# Designing a minibinder for NADH-quinone oxidoreductase subunit C

A tryptophan on a helix is the landmark of this site, with charged residues nearby and a methionine-bearing patch of strands beyond. The target is NADH-quinone oxidoreductase subunit C from Planctomycetota, or possibly one domain of it. All structures and binding outcomes here come from a structure prediction model, and none is measured.

Target sequence: MPANYFVPLQQKFGDAVRVEEFRDNLRVIVTAEKIYAVLTTLKDQFGFNMLADLAGIDYLGYPDATDRFAVVYVLMNANTAERIFVKTYVNDPDPELPTVTNLWRGADWMEREVFDMFGITFPGHPDLRRILMPTEFTSFPLRKDYPLRGSGERHNFEKLTRAEG

Starting binder, 91 residues: GFEEDLYELAEMYVKEAKEKGVDLSSEDQVVKAGEKVLKEFFKKKGPGSAKEFRKNFRKNMAVYRKVQREALNKNNPAAMLMLQIIYEIFK

Backbone model:
């Protein structure tokens, strides 16, 4: 079902914004260059006042992937519980995306989690540091090239929790 | 424990928001209801409980994430807003 936000987004941002279907959900795909402006528009003009989740994806080893990482923003209208999925791609050697802590205060810990797990940085974040792993830890455990032998943190592997992205 | 405290705070907030008709798009109403719930909770727990909660919060972000994930999976925006209020106050 087309949402009332897609046509205005595409009129404003052109080819930087497109829609893809993933399972039963639509994803708004946005270039990294326009992600902050698109997210701002969704918050300010379409009422998505809550960041519900922020998820990283590592595409290393995917046969058709042209990008190394994606970040998915799950936005919500807190009164209607309507969700929207916004995805952007980011790449090595220095994957980074602008912080959205100015848009949603909940982004503070979520960006720290993505940084901790994937090594994606968020310029402008007020205190970007590890949140789950110790400060001395130098690897990124959800990267596909993370060595399992030396990690030692096999706490209840819930591999099913990240399958949908 | 800390996990049960998070669930209790979220439940108290969901109940308060429903009973008072809190507009979840209004930051002022959301925060005011959250502050009321926190006040009631820590008054019941006694002196020093907020300081101990802050210590537990800073040590146990994995537990916070677990509770937040459950609120997300249940599509419960009021519970999620309370958890965000908790993060802002105790981070």
């Amino acid at each position: 079902m087309p949402a009332n936000y897609f046509v205005p987004l595409q009129q404003k941002f052109g080819d930087a914004v497109r829609v893809e279907e993933f399972r039963d959900n639509l994803r708004v795909i946005v270039t990294a260059e326009k992600i902050y402006a698109v997210l701002t528009t969704l918050k300010d003009q379409f009422g998505f006042n809550m960041l519900a989740d922020l998820a990283g994806i590592d595409y290393l080893g995917y046969p058709d992937a042209t990008d190394r990482f994606a970040v998915v923003y799950v936005l919500m209208n807190a009164n209607t519980a309507e969700r929207i999925f916004v995805k952007t791609y980011v790449n090595d050697p220095d994957p980074e995306l602008p912080t959205v802590t100015n848009l949603w205060r909940g982004a503070d810990w979520m960006e720290r989690e993505v940084f901790d797990m994937f090594g994606i940085t968020f310029p402008g974040h007020p205190d970007l540091r590890r949140i789950l792993m110790p400060t001395e830890f130098t690897s990124f455990p959800l990267r596909k090239d993370y060595p399992l032998r030396g990690s030692g943190e096999r706490h209840n592997f819930e591999k099913l929790t990240r399958a949908e992205g | 424990g800390f996990e049960e405290d998070l669930y209790e705070l979220a439940e108290m907030y969901v109940k308060e928001a429903k009973e008072k008709g809190v507009d979840l798009s209004s930051e002022d109403q959301v925060v005011k209801a959250g502050e009321k719930v926190l006040k009631e909770f820590f008054k019941k727990k006694g002196p020093g409980s907020a300081k101990e909660f802050r210590k537990n919060f800073r040590k146990n972000m994995a537990v916070y994430r677990k509770v937040q994930r459950e609120a997300l999976n249940k599509n419960n925006p009021a519970a999620m807003l309370m958890l965000q209020i908790i993060y802002e106050i105790f981070k």

The binder's helix 4 lies across that tryptophan, target W109, while helix 5 runs from target M76 and M50 to R105 and D108. Each mutant carries one substitution in the binder and is compared with the parent sequence, the best design up to that point.

## Helix 4 near the tryptophan

Q: Is the target predicted to be bound less tightly after M61F?

A: No, more tightly. On helix 4, M61 touches only target I131, whereas F61 also reaches W109 and L132. The broad ring probably covers this hydrophobic patch more fully. M61F enters the parent sequence.

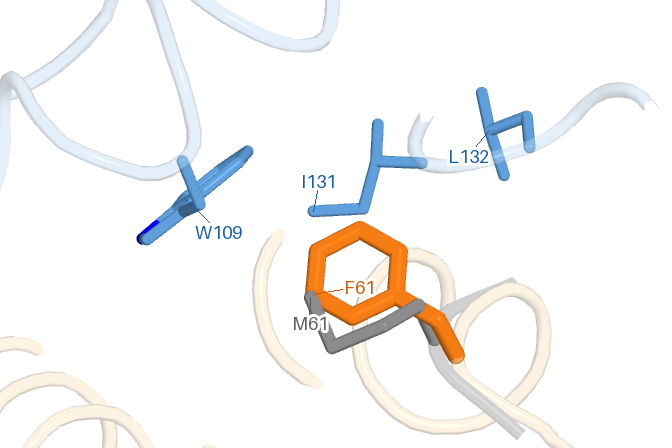
M61F beside target W109, I131 and L132, with the old side chain gray, the new one orange and target residues blue. Only one of the repeated predictions is pictured each time, with dashes for its possible hydrogen bonds; only those that persist from model to model count as bonds in the text.

Q: Does F61R confer improved recognition of the target in the model?

A: No, recognition worsens greatly. Arginine abandons the hydrophobic patch and only grazes target E113. The binder moves, and its S25, Q68 and L72 lose contacts. A charged group seems a poor replacement for the ring, and F61 stays.

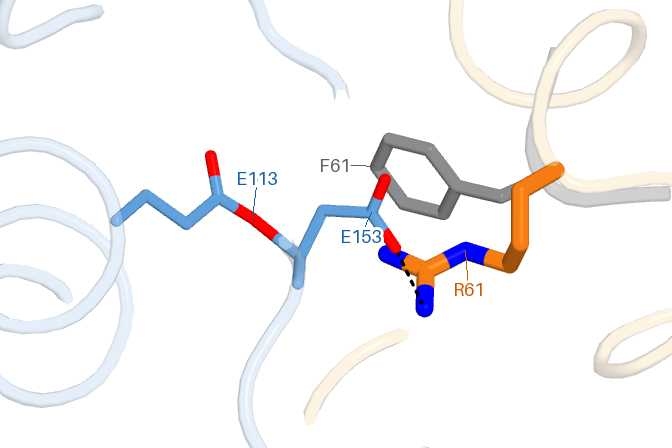
F61R with target E113 and E153, the old binder overlaid on the new pose.

## The loop after helix 4

Q: Is the N75Q mutant predicted to bind better, worse or the same as the parent sequence?

A: Worse. Binder N75 hydrogen-bonds to target R83, which the longer glutamine hardly contacts. The backbone of binder L72 also loses its bond to R83, and binder P77 leaves target A81. The amide apparently needs asparagine's shorter reach, so N75 remains.

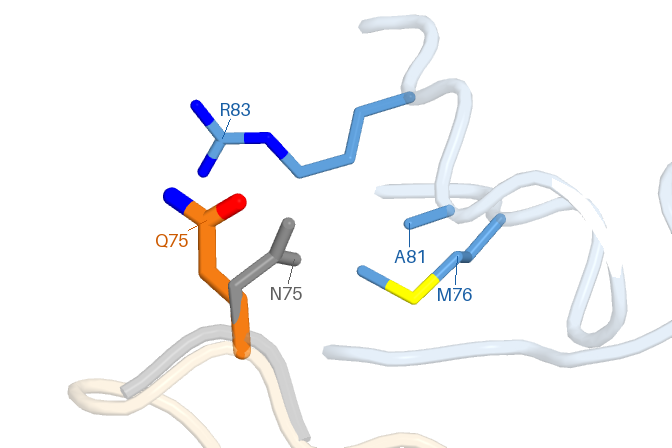
N75Q near target M76, A81 and R83.

## The far end of helix 5

Q: Should we expect the target to be held less tightly after E88Q?

A: Yes, less tightly. Binder E88 rests against target R105, though close to the like charge of D108. Glutamine keeps that contact and bonds to the R105 backbone, but binder R69 now approaches target K159, also positive. Losing the attraction to R105 may outweigh the new bond. E88 is retained.

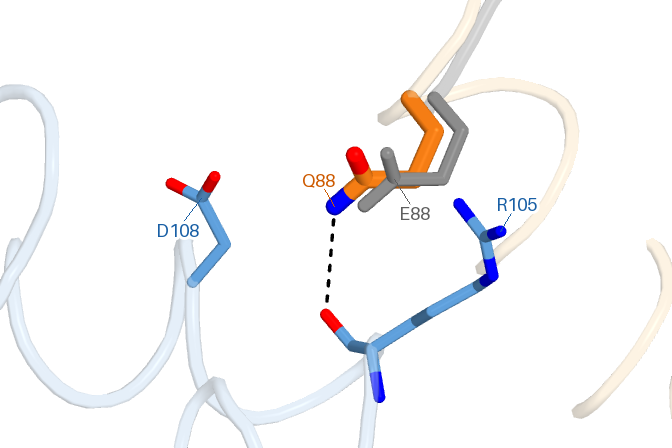
E88Q beside target R105 and D108.

Q: Does Y87F improve predicted recognition?

A: No, recognition is essentially unaffected. Binder F87 gives up tyrosine's hydrogen bonds to target D108 and R112 but still lies against D108 and W109, suggesting that the ring matters more than the hydroxyl. The parent sequence keeps Y87.

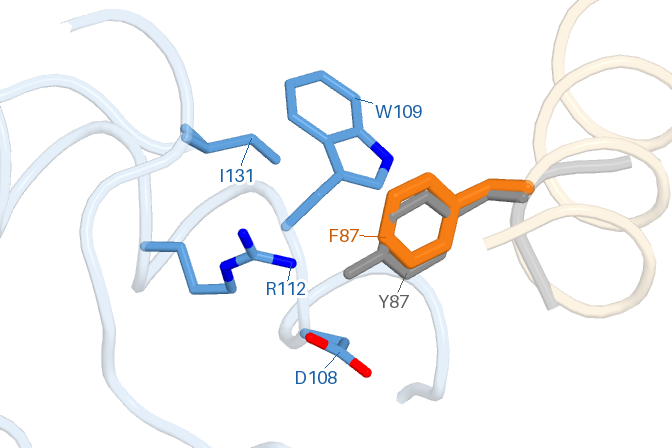
Y87F among target D108, W109, R112 and I131.

## The edges of the interface

Q: Is modelled binding better, worse or the same with L24G?

A: Worse. This binder loop residue still bonds through its backbone to target N49 and N79, but glycine cannot cover A78, and binder S25 loses its bond to N79. Leucine probably both fills space and steadies the loop, and it stays.

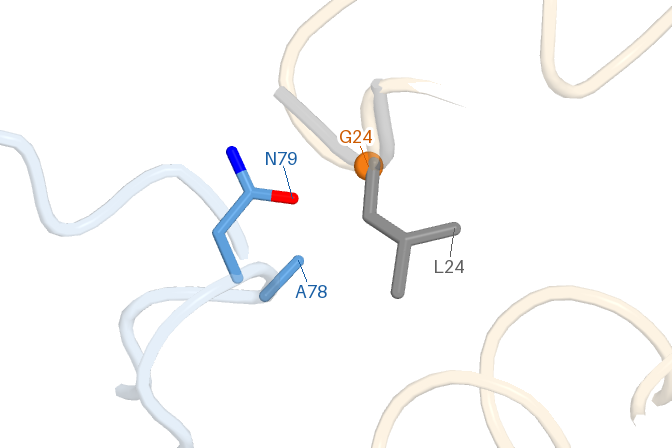
L24G next to target A78 and N79.

Q: Will the target be bound less tightly after N73D, according to the prediction?

A: No, about equally tightly. Neither residue at this helix 4 position makes lasting contact with the target, so the added charge presumably has little to act on. N73D is not adopted.

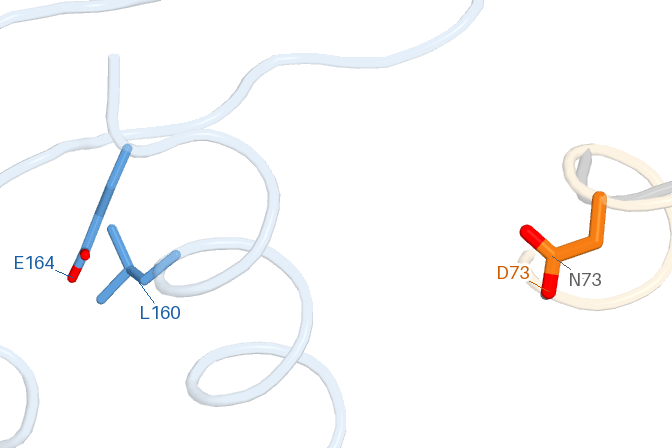
N73D with target L160 and E164.

## Helix 5 over the methionines

Q: Does M80L confer improved recognition in the model?

A: Yes, recognition improves. Binder M80 lies against target M50 and A52, while L80 sits against M50 and M76. The branched, less flexible leucine may fit these methionines more snugly. M80L joins M61F in the parent sequence.

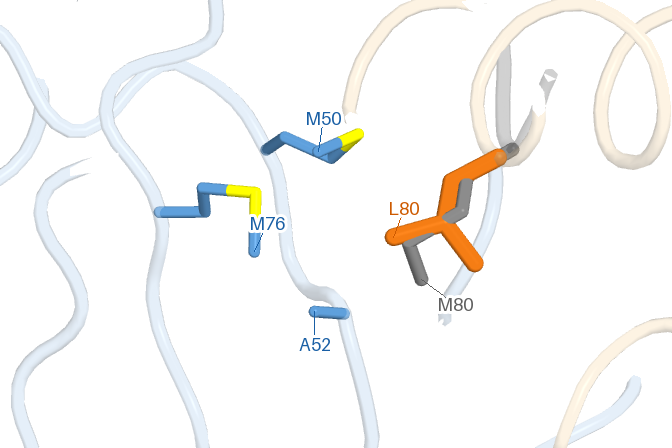
M80L among target M50, A52 and M76.

Q: Is L80Q expected to bind better, worse or the same?

A: Much worse. Glutamine keeps the contact with target M50 but loses M76. Since methionine serves here and leucine does better, the likely cost is placing a polar amide against a greasy surface. L80 stays.

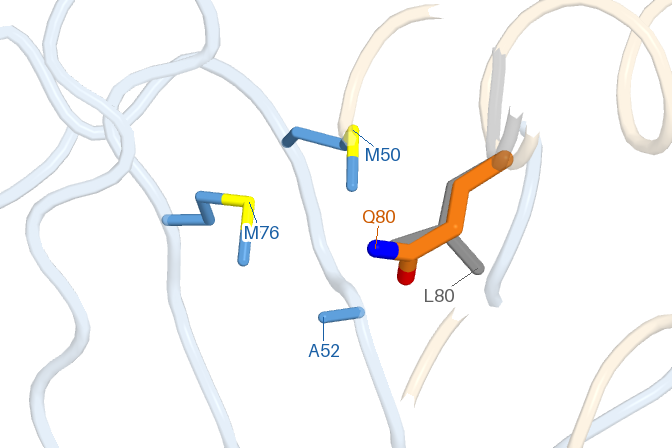
L80Q facing target M50, A52 and M76.

## Around the tryptophan

Q: Is the target predicted to be held less tightly after Q68N?

A: No, about as tightly. On helix 4, Q68 touches target W109 and hydrogen-bonds to the backbone of A52. Asparagine keeps only the W109 contact, and binder R65 loses its salt bridge to target D53. The contacts do not explain why this costs so little. Q68N is not carried forward.

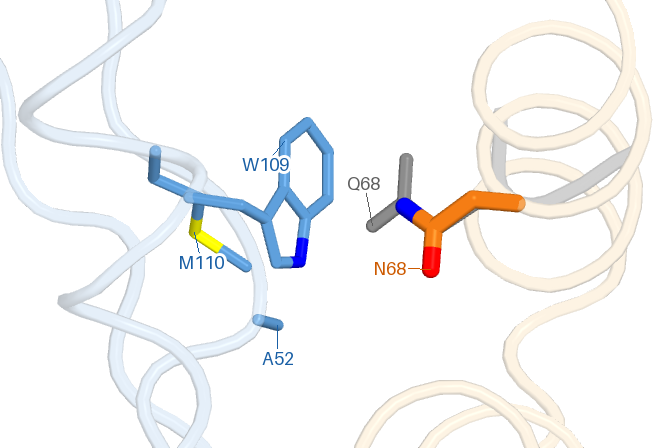
Q68N near target A52, W109 and M110.

Q: Does F61T improve computed recognition of the target?

A: No, recognition becomes far poorer. Threonine makes no consistent contact where the ring meets target W109, I131 and L132. The binder repositions, and its L72 leaves target A52. Threonine is probably too short and polar for the patch, so F61 remains.

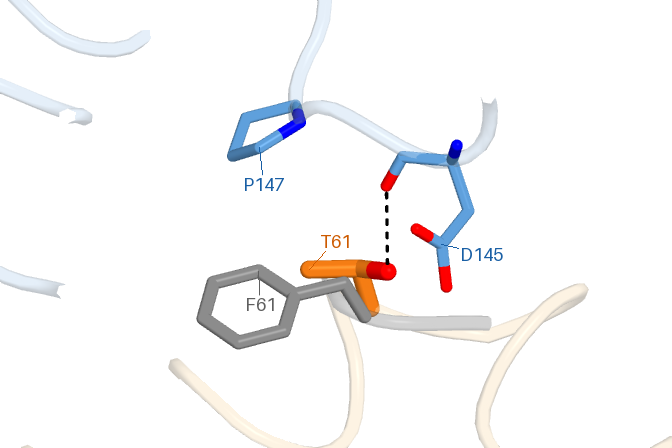
F61T with target D145 and P147, the old binder superposed on the new pose.

## The central strands and R105

Q: Is the Q84T mutant better, worse or the same in predicted binding?

A: About the same. On helix 5, Q84 touches target G106, and T84 touches R105 instead. One modest contact appears to replace another, and the parent sequence keeps Q84.

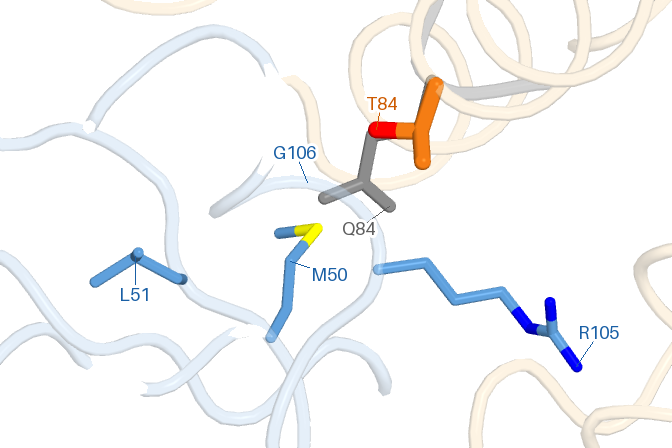
Q84T beside target M50, L51, R105 and G106.

Q: Will L72F leave the target less tightly bound in the model?

A: No, about equally bound. On helix 4, phenylalanine preserves leucine's contacts with target A52 and D53 and its backbone bond to R83, while adding side-chain contact with V74 and R83. Binder E27 loses its salt bridge to target R105. There seems to be room for a ring but no net reward, and L72 stays.

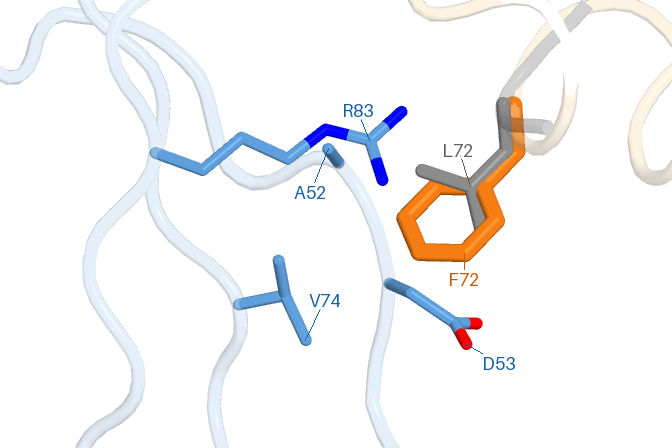
L72F among target A52, D53, V74 and R83.

Q: Does E27Q confer better predicted recognition?

A: No, recognition hardly changes. The salt bridge from binder helix 2 to target R105 dwindles to a glancing contact, which suggests that this charge pair contributes little. E27 is kept.

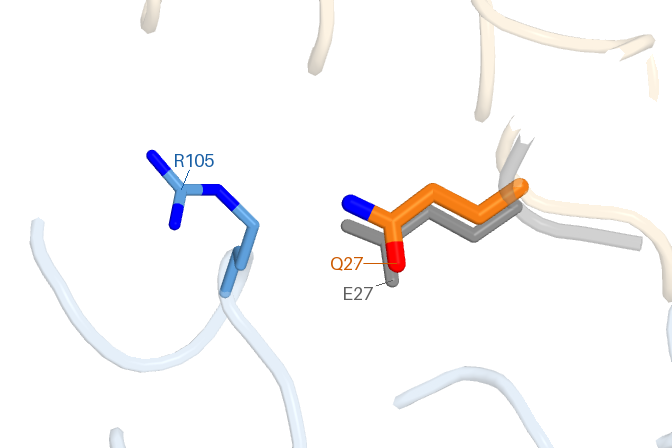
E27Q opposite target R105.

## The R83 loop contact and helix 4

Q: Is N75F predicted to bind better, worse or the same as the parent sequence?

A: Far worse. In this parent sequence, N75 hydrogen-bonds to target R83 and the backbone of A81. Phenylalanine rests against R83 but makes neither bond, and binder L80 loses target M76. Together with N75Q, this points to a need for a short polar side chain. N75 stays.

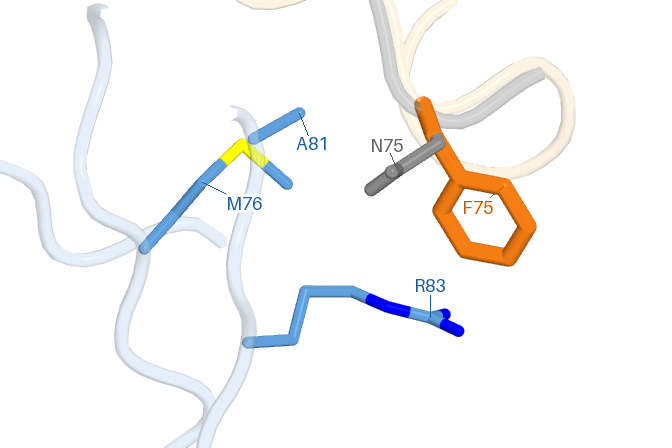
N75F near target M76, A81 and R83.

Q: With L80 now in place, is the target expected to be bound less tightly after F61R?

A: Yes, less tightly. Arginine finds no stable partner in place of target W109, I131 and L132. The binder again moves, and its R65, N75 and Q84 lose contacts. The patch still appears to need a hydrophobic residue, and F61 is retained.

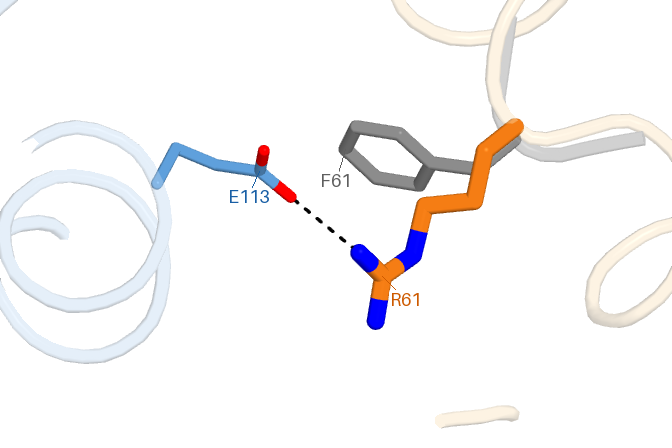
F61R with target E113, the old binder overlaid on the new pose.

Q: Does Q68Y confer improved recognition in the prediction?

A: Yes, recognition improves. Like glutamine, tyrosine bonds to the backbone of target A52 and touches W109, but it also reaches M110. Binder Y64 gains a hydrogen bond to W109, and binder R65 meets target L132 while giving up its salt bridge to D53. Combining a broad ring with a polar tip probably explains the gain. Q68Y enters the parent sequence.

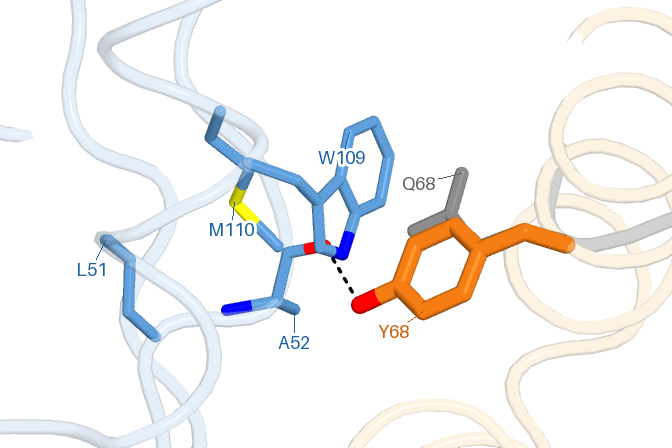
Q68Y among target L51, A52, W109 and M110.

Q: Is modelled binding better, worse or the same after Y68L?

A: Much worse. Leucine touches target W109 but loses M110 and the bond to A52, and the new contacts of binder Y64 and R65 disappear. Asparagine also lacks the A52 bond yet matches glutamine, so the loss likely involves tyrosine's ring and reach as well. Y68 stays.

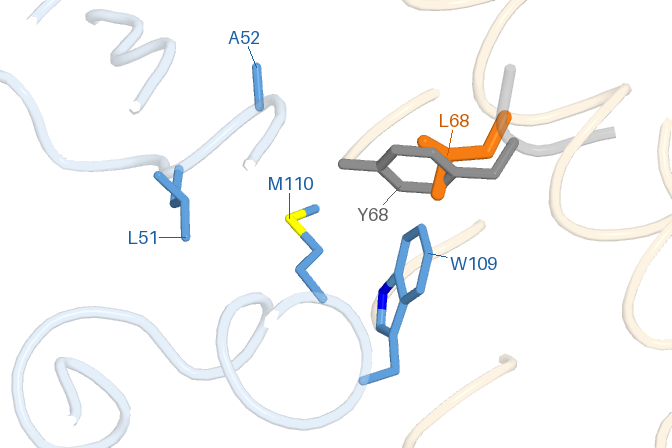
Y68L among target L51, A52, W109 and M110.

## What the target asks of a binder

The best design carries M61F, Q68Y and M80L. It is predicted to bind far better than the starting binder, with a confidently modelled interface.

Final binder: GFEEDLYELAEMYVKEAKEKGVDLSSEDQVVKAGEKVLKEFFKKKGPGSAKEFRKNFRKNFAVYRKVYREALNKNNPAALLMLQIIYEIFK

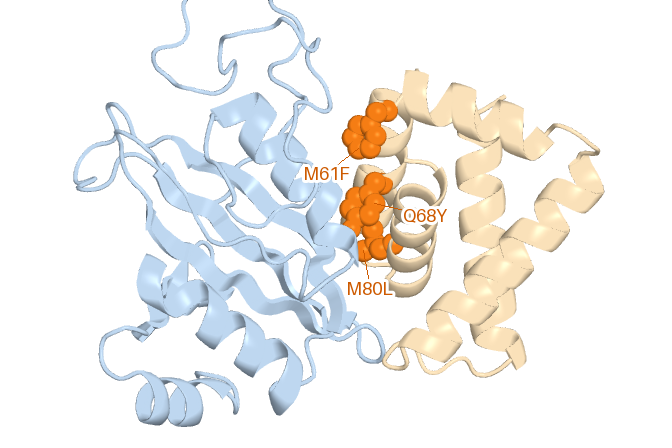
The final complex, with the target pale blue, the binder pale orange and the side chains that differ from the start as orange spheres.

The predictions favor aromatic rings around target W109: phenylalanine at binder position 61, reaching toward I131, and tyrosine at 68, contacting M110 and bonding to the A52 backbone. At binder position 80 they favor leucine against target M50 and M76. They also favor keeping binder N75 bonded to target R83 and A81, binder E88 beside target R105, and binder L24 against target A78.

The tested substitutions at binder positions 27, 72, 73, 84 and 87 make little predicted difference. Those to avoid, in the model, are arginine or threonine at 61, leucine at 68, glutamine at 80, larger side chains at 75, glycine at 24 and glutamine at 88.